The starting design was an 83-residue minibinder directed at a YlxR family protein from Mycoplasmatota.

The target sequence: MKNEINYTRKCIATNQIVPINQLVRFDFVRSTNTVTLDLQKDKKGRGAYFIPATKNWELICKSRALNRTFKANISKETYEELFKQLQEVLHEQEK

The starting binder sequence: QQEEEDLADLYEFLKSPILQKWAKENPDKYKEKKEAAKAFAKRVGIPEKRALAMFFMMSKPYDDFRAEMAKKRGGKGKQQQHQ

The predicted pose of the binder on its target:
């Protein structure tokens, strides 16, 4: 298993392709229309990823990138709840 | 350049009647957002104004402010109603 630990994904904020250990995963479950953080990267829903810089979260919110990515109506309340959980992992860009 | 425009929008939002009305109607939520933004700014090392924008950007008052700004940009005729 040559790249099982260090596979890559696209950041939905920047479109950069980076190793998975630099990314935060969102998990979407269509039957409940819910988005949650998946810090262990082991949930079974549809995934989306971003580099956890503060600017990237701003871009996701401004463009409603989760709505486009999941093709679903994701509420502003969901974005606020995700942000509360992201505050521990978000960092200044370039650091 | 982009950050200067974002700060100008935040400055206008912070002065707006929309935010002032919302703050009066939601004093605990307003205080909570301001305190959380201040703590976040200190922790991650960004300007307080930037953090405030992040903490309000998905809120109803900021959404209303953005919609009001869009109307003013597009409005050229007399939109005021006098009945």
């Amino acid at each position: 298993m040559k790249n099982e630990i260090n596979y890559t994904r696209k950041c939905i904020a920047t479109n950069q392709i980076v190793p998975i250990n630099q990314l935060v995963r969102f998990d979407f479950v269509r039957s409940t229309n819910t988005v949650t953080l998946d810090l262990q990267k082991d949930k079974k829903g549809r995934g989306a990823y971003f580099i956890p810089a503060t600017k990237n979260w701003e871009l996701i919110c401004k463009s409603r990138a989760l709505n486009r990515t999941f093709k679903a109506n994701i509420s502003k309340e969901t974005y606020e709840e995700l942000f509360k959980q992201l505050q521990e992992v978000l960092h200044e860009q370039e650091k | 350049q982009q950050e200067e425009e974002d700060l100008a929008d935040l400055y206008e939002f912070l002065k707006s009647p929309i935010l002032q009305k919302w703050a009066k109607e939601n004093p605990d939520k307003y205080k909570e957002k301001k305190e959380a933004a201040k703590a976040f700014a200190k922790r991650v090392g960004i300007p307080e104004k930037r953090a405030l924008a992040m903490f309000f950007m998905m809120s109803k008052p900021y959404d209303d402010f953005r919609a009001e700004m869009a109307k003013k940009r597009g409005g050229k005729g007399k939109q005021q109603q006098h009945q």

Every structure and every effect on binding described here was predicted by computer, and none was measured.

The binder lay across a helical face of the target. Its F40 in helix 3 and its M54 and F55 in helix 4 gathered around the target's F83, while its M57 and M58, in the following loop, rested against the target's C61. Salt bridges joined binder D6 to target K62, binder K33 to target E80, binder R50 to target E58, and binder D63 to target K76. Each new design was made from the best one so far, which we will call the template, and was compared with it.

## Design 1: position 54

We begin with M to W at position 54, in the binder's helix 4. The methionine lay against the target's T54, E58 and F83.

This replacement was predicted to be severely damaging, and the template stayed as it was. The complex could not be modelled reliably, so there were no new contacts to inspect. A rigid indole may have been too bulky for a space that a slender, flexible methionine could thread.

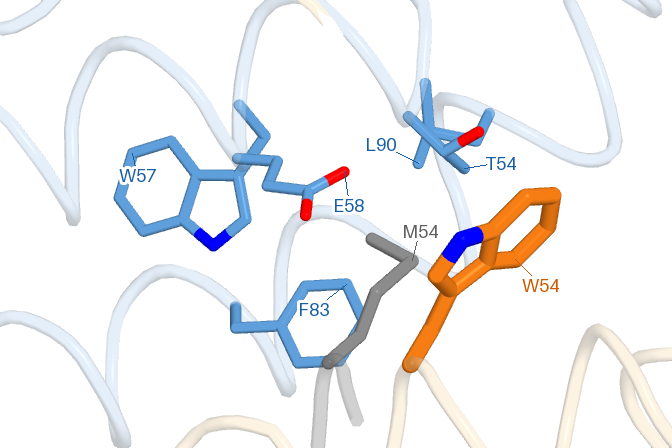
M to W at binder position 54, with the old side chain in gray, the new one in orange, and target residues T54, W57, E58, F83 and L90 in blue. Throughout, dashed lines are the polar contacts of just the one model drawn; the description keeps to bonds found in a majority of the models.

## Design 2: positions 33 and 50

Next came K to L at position 33 and R to Y at position 50. The binder's lysine had formed a salt bridge with target E80, and its arginine another with target E58.

Together they were predicted to be highly deleterious, and neither was kept. No trustworthy binding arrangement emerged. Both replacements took a positive charge away from an acidic partner, a plausible cause, though we cannot divide the blame between them.

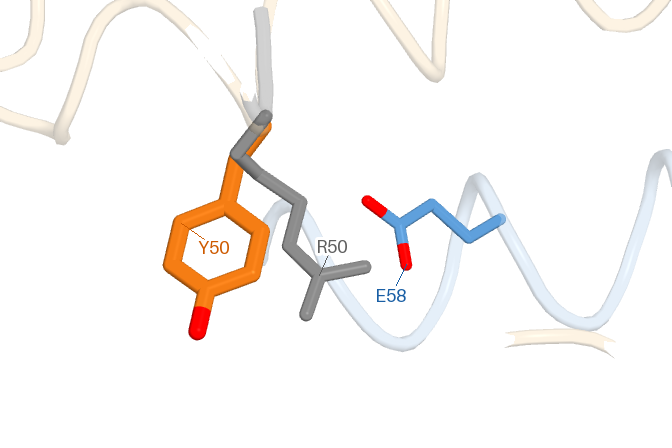
R to Y at binder position 50, beside target E58.

## Design 3: positions 44 and 59

This design combined V to A at position 44, in helix 3, with S to P at position 59, in a loop. The valine only grazed the target's T54, L90 and E92, and the serine just reached its E80.

The pair was predicted to be very damaging and was dropped. The binder's placement became uncertain, which such light contacts hardly explain. Proline restricts the backbone and might have distorted the loop, or alanine might have left a gap.

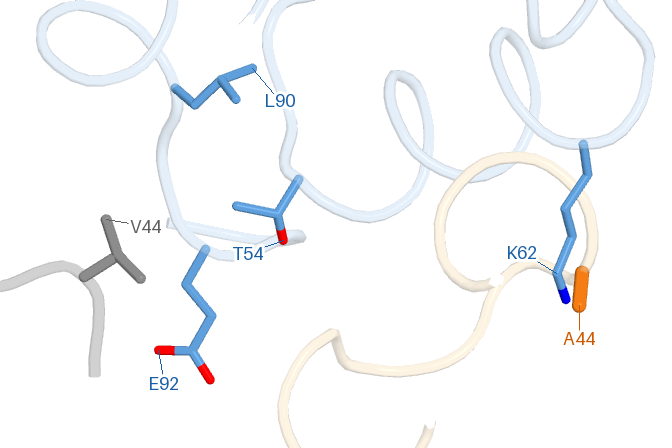
V to A at binder position 44, laid onto the template's pose, with target T54, K62, L90 and E92.

## Design 4: position 50

Here the only replacement was R to S at position 50, the binder arginine that paired with target E58.

On its own, this was predicted to be strongly deleterious, so arginine stayed. There was again no dependable model of the complex. Serine is short and uncharged, and tyrosine in design 2 also lacked the charge, so the likeliest reading is that E58 needed a positive partner with a long reach.

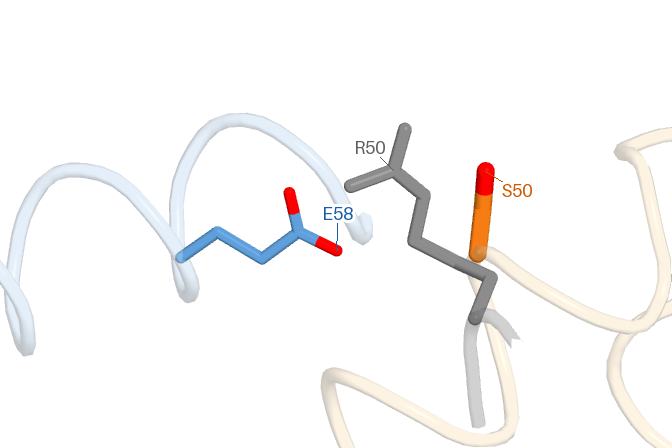
R to S at binder position 50, beside target E58.

## Design 5: positions 40 and 46

Now consider F to E at position 40 with I to L at position 46. The binder's phenylalanine sat against target F83, Q87 and L90, and its loop isoleucine against target E92.

The combination was predicted to be badly damaging, leaving the template unchanged. The two chains found no convincing fit. Putting a carboxylate against a largely nonpolar patch is usually costly, which makes glutamate the natural suspect, but it was not tested alone.

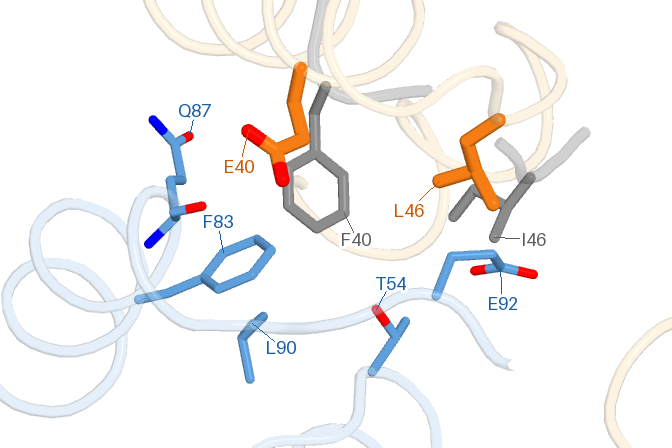
F to E at binder position 40 and I to L at position 46, with target T54, F83, Q87, L90 and E92.

## Design 6: positions 54 and 63

M to L at position 54 came with D to M at position 63, in helix 5. The binder's methionine contacted target T54, E58 and F83, while its aspartate lay against target K76 and formed a salt bridge with it.

The two were predicted to be severely deleterious and were discarded. With no reliable complex to examine, we can only infer why. The charge pairing with K76 was no longer possible, and branched leucine may have fitted poorly where an unbranched chain had been.

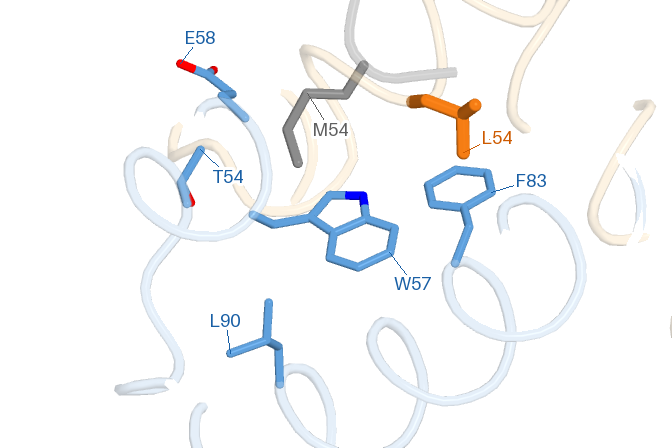
M to L at binder position 54, with target T54, W57, E58, F83 and L90.

## Design 7: positions 7 and 55

The replacements here were L to M at position 7, in helix 1, and F to L at position 55. The binder's L7 had no consistent contact with the target, whereas its F55 leaned on target F83 and Q87.

This pair was predicted to be advantageous, and the design became the template. Binder M7 brushed target E58 and K62, and binder L55 held on to F83 without contacting Q87. Elsewhere, binder R66 came near target K76, a meeting of like charges that would not be expected to help. A smaller side chain at 55 may have let the helix settle more comfortably, although the methionine could also have contributed.

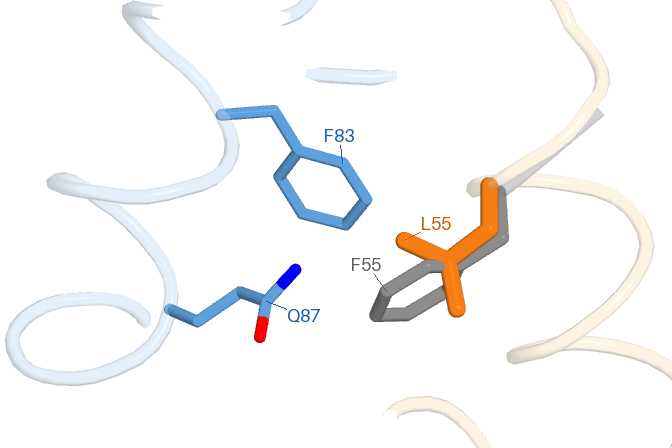
F to L at binder position 55, with target F83 and Q87.

## Design 8: position 36

On that template came A to L at position 36, in helix 3. The alanine had made no lasting contact with the target.

Leucine was predicted to be deleterious, and alanine was retained. Yet the new side chain nestled against target F83 and K84, and binder R66 was no longer close to target K76. Both changes look helpful, so the contacts do not explain the result. Perhaps the extra bulk crowded the binder's other residues around F83.

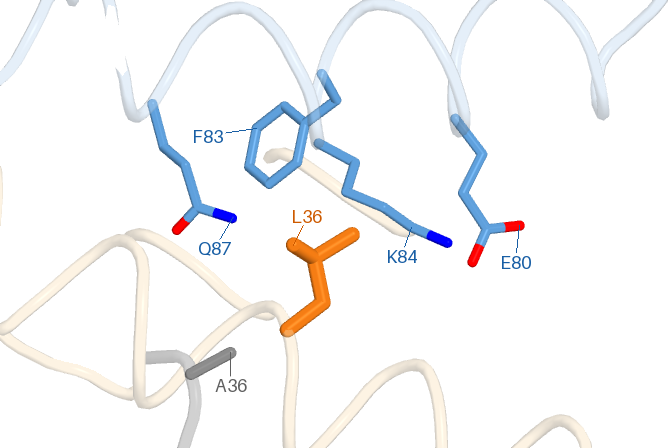
A to L at binder position 36, with target E80, F83, K84 and Q87.

## Design 9: position 55

We return to helix 4 for L to Q at position 55. The binder's leucine rested on target F83.

The change was predicted to be beneficial and gave us a new template. Glutamine lay against the same ring, so the contacts offer no clear reason. Its methylene groups can cover a nonpolar surface while its amide stays hydrated, which might suit a partly exposed position.

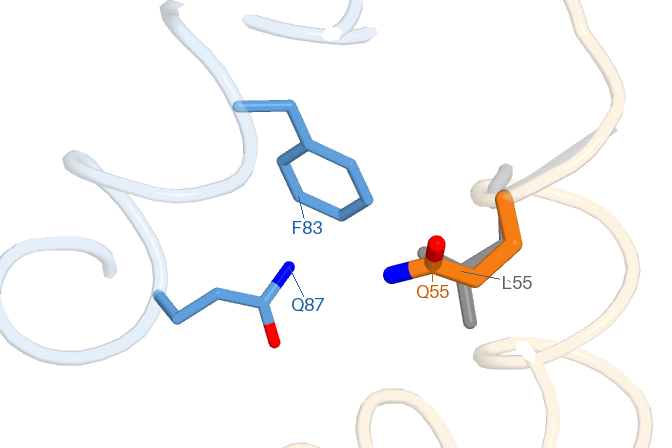
L to Q at binder position 55, with target F83 and Q87.

## Design 10: positions 43 and 46

This design carried R to Y at position 43 and I to E at position 46. In the template, the binder's arginine hydrogen-bonded to the backbone of target Q87 and L90 and lay alongside target E88. The isoleucine no longer had a regular partner on the target.

These replacements were predicted to be heavily damaging, and both were set aside. The binding arrangement could not be established. Arginine can donate hydrogen bonds to several carbonyls at the end of a helix, which tyrosine cannot match. The added glutamate may also have been repelled by the acidic residues in this part of the target.

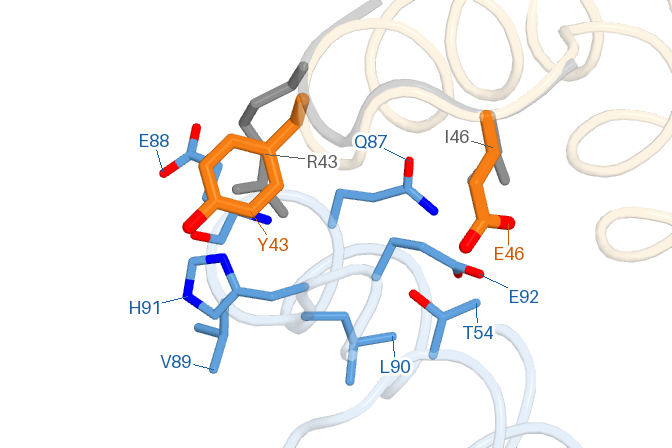
R to Y at binder position 43 and I to E at position 46, laid onto the template's pose, with target T54 and Q87 through E92.

## Design 11: position 32

Then came a single charge reversal, E to R at position 32, in helix 3. The binder's glutamate formed a salt bridge with target K84 in the template.

Reversing it was predicted to be strongly deleterious, so glutamate remained. The arginine found no stable partner, the binder shifted on the target, and binder R43 lost its hydrogen bond to the backbone of target L90. Turning an attraction into a repulsion probably loosened the seating of the whole helix.

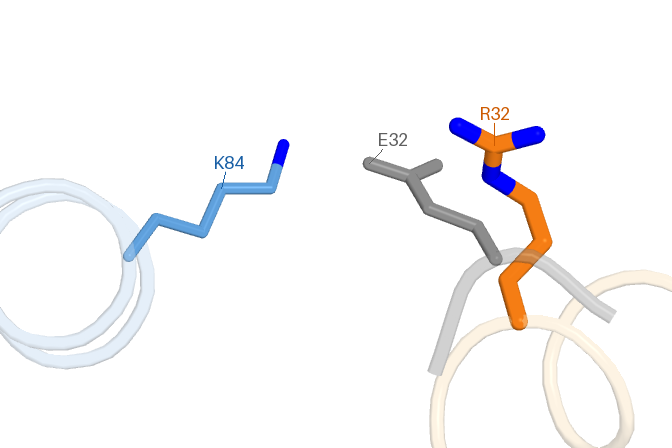
E to R at binder position 32, beside target K84.

## Design 12: positions 40 and 43

F to N at position 40 was paired with R to K at position 43. The binder's phenylalanine now contacted target T54, F83, Q87 and L90, while its arginine held the backbone of Q87 and L90 and touched E88.

The pair was predicted to be very damaging and was not carried forward. Asparagine scarcely reached target F83, and lysine only skimmed target Q87 and E88, without the backbone hydrogen bonds. Losing either the nonpolar cover or the guanidinium group could account for this. Keeping a positive charge at 43 did not preserve the arginine's contacts in this design.

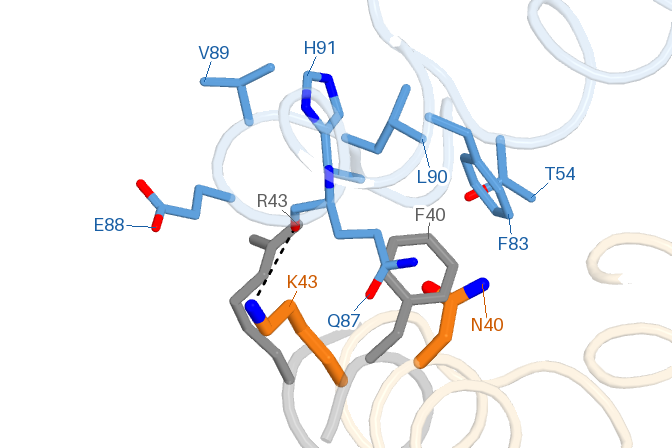
R to K at binder position 43 and F to N at position 40, with target T54, F83 and Q87 through H91.

## Design 13: positions 7 and 55

Here we had M to L at position 7, restoring the original residue, and Q to A at position 55. The binder's methionine had no persistent target contact in this template, and its glutamine lay against target F83.

Taken together, they were predicted to be deleterious, and the template kept M7 and Q55. Leucine also stayed clear of the target, while alanine made only faint contact with target E80 and F83. Alanine was probably too short to cover the ring, though an effect from position 7 cannot be excluded.

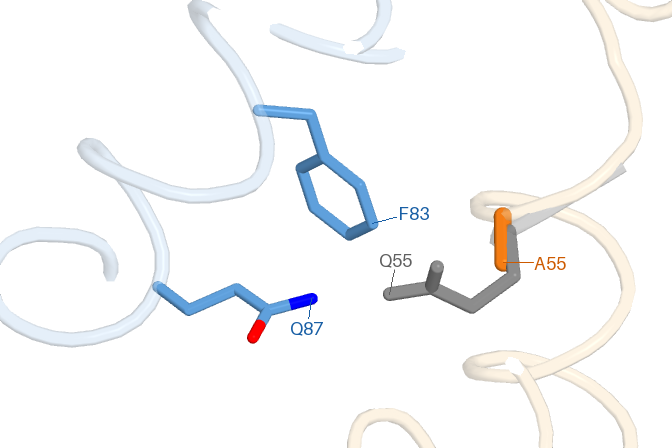
Q to A at binder position 55, with target F83 and Q87.

## Design 14: positions 40 and 58

Next were F to L at position 40 and M to V at position 58. The binder's phenylalanine touched target T54, F83, Q87 and L90, and its loop methionine sat among target C61, R64, K76 and Y79.

This combination was predicted to be advantageous, and it took over as the template. Leucine kept its contact with F83 alone, while valine retained all the methionine's partners. Smaller side chains that were still hydrophobic may have allowed a snugger fit, but neither can be credited separately.

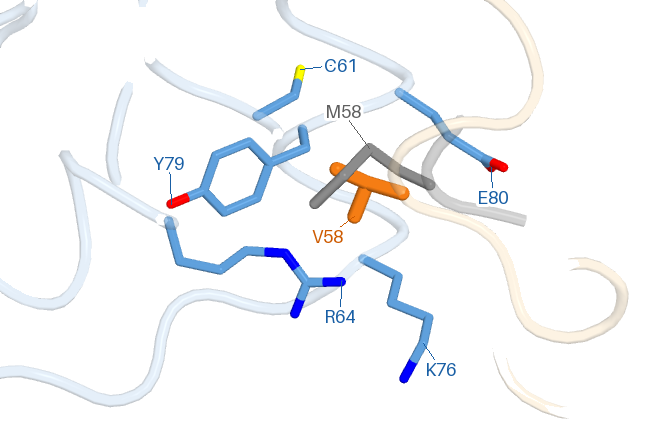
M to V at binder position 58, with target C61, R64, K76, Y79 and E80.

## Design 15: positions 58 and 63

V to I at position 58 came together with D to N at position 63. The binder's valine nestled among target C61, R64, K76 and Y79, and its aspartate now formed salt bridges with both R64 and K76.

Modest as they look, these replacements were predicted to be severely damaging, and neither was adopted. No credible docked structure resulted. Asparagine keeps aspartate's shape but loses its charge, as methionine had lost it in design 6. That is a likely cause, although isoleucine's extra carbon may also have strained the fit.

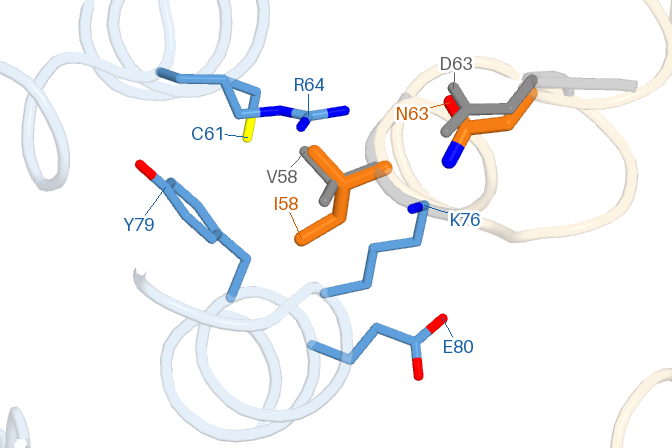
V to I at binder position 58 and D to N at position 63, laid onto the template's pose, with target C61, R64, K76, Y79 and E80.

## Design 16: positions 40 and 58

This design made two aliphatic replacements, L to I at position 40 and V to L at position 58. The binder's leucine rested on target F83, and its valine on target C61, R64, K76 and Y79.

They were predicted to be highly deleterious, and the template held. Isoleucine touched target F83 and Q87, the new leucine lost contact with target R64, and binder R43 gained a hydrogen bond to the backbone of target E88. These small differences do not explain so large a loss. Branching at the beta carbon may have been awkward in helix 3, or leucine may have been the wrong shape for the site at 58.

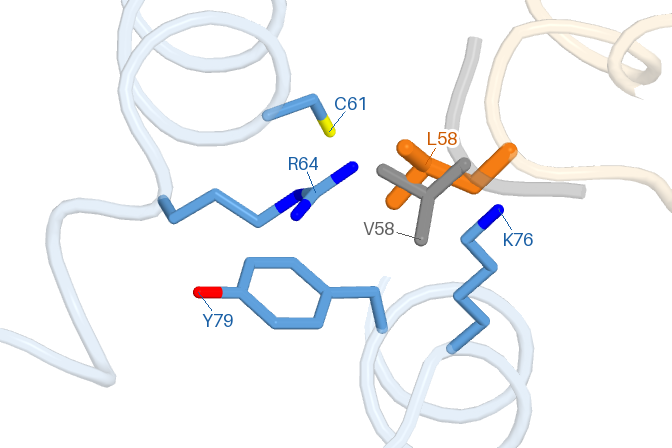
V to L at binder position 58, with target C61, R64, K76 and Y79.

## What this target wants

The best design overall was design 14, predicted to be far better than the start. It carried L to M at position 7, F to L at position 40, F to Q at position 55 and M to V at position 58.

Its sequence: QQEEEDMADLYEFLKSPILQKWAKENPDKYKEKKEAAKALAKRVGIPEKRALAMQFMVSKPYDDFRAEMAKKRGGKGKQQQHQ

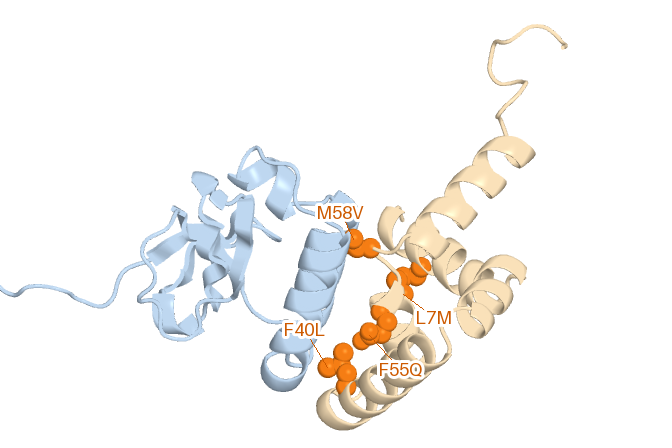
The whole final complex, with the target in pale blue, the binder in pale orange, and the side chains that differ from the start as orange spheres.

The predictions favored moderate-sized side chains around the target's F83: leucine at binder position 40, methionine at 54 and glutamine at 55, with alanine left at 36. They favored a compact valine at binder position 58, among the target's C61, R64, K76 and Y79, although that preference and the one at 40 came only from paired replacements.

Around this center, the predictions favored complementary charges. The clearest cases were binder R50 opposite target E58 and binder E32 opposite target K84, each tested alone. Paired replacements also supported binder D63 between target R64 and K76, binder K33 opposite target E80, and binder R43 on the backbone of target Q87 and L90.

The things to avoid, by these predictions, were removing or reversing those charges, adding bulk at binder position 36 or 54, and probably placing a polar side chain at 40. Against this target, a well-fitting shape and matched charges appeared to matter more than extra contact.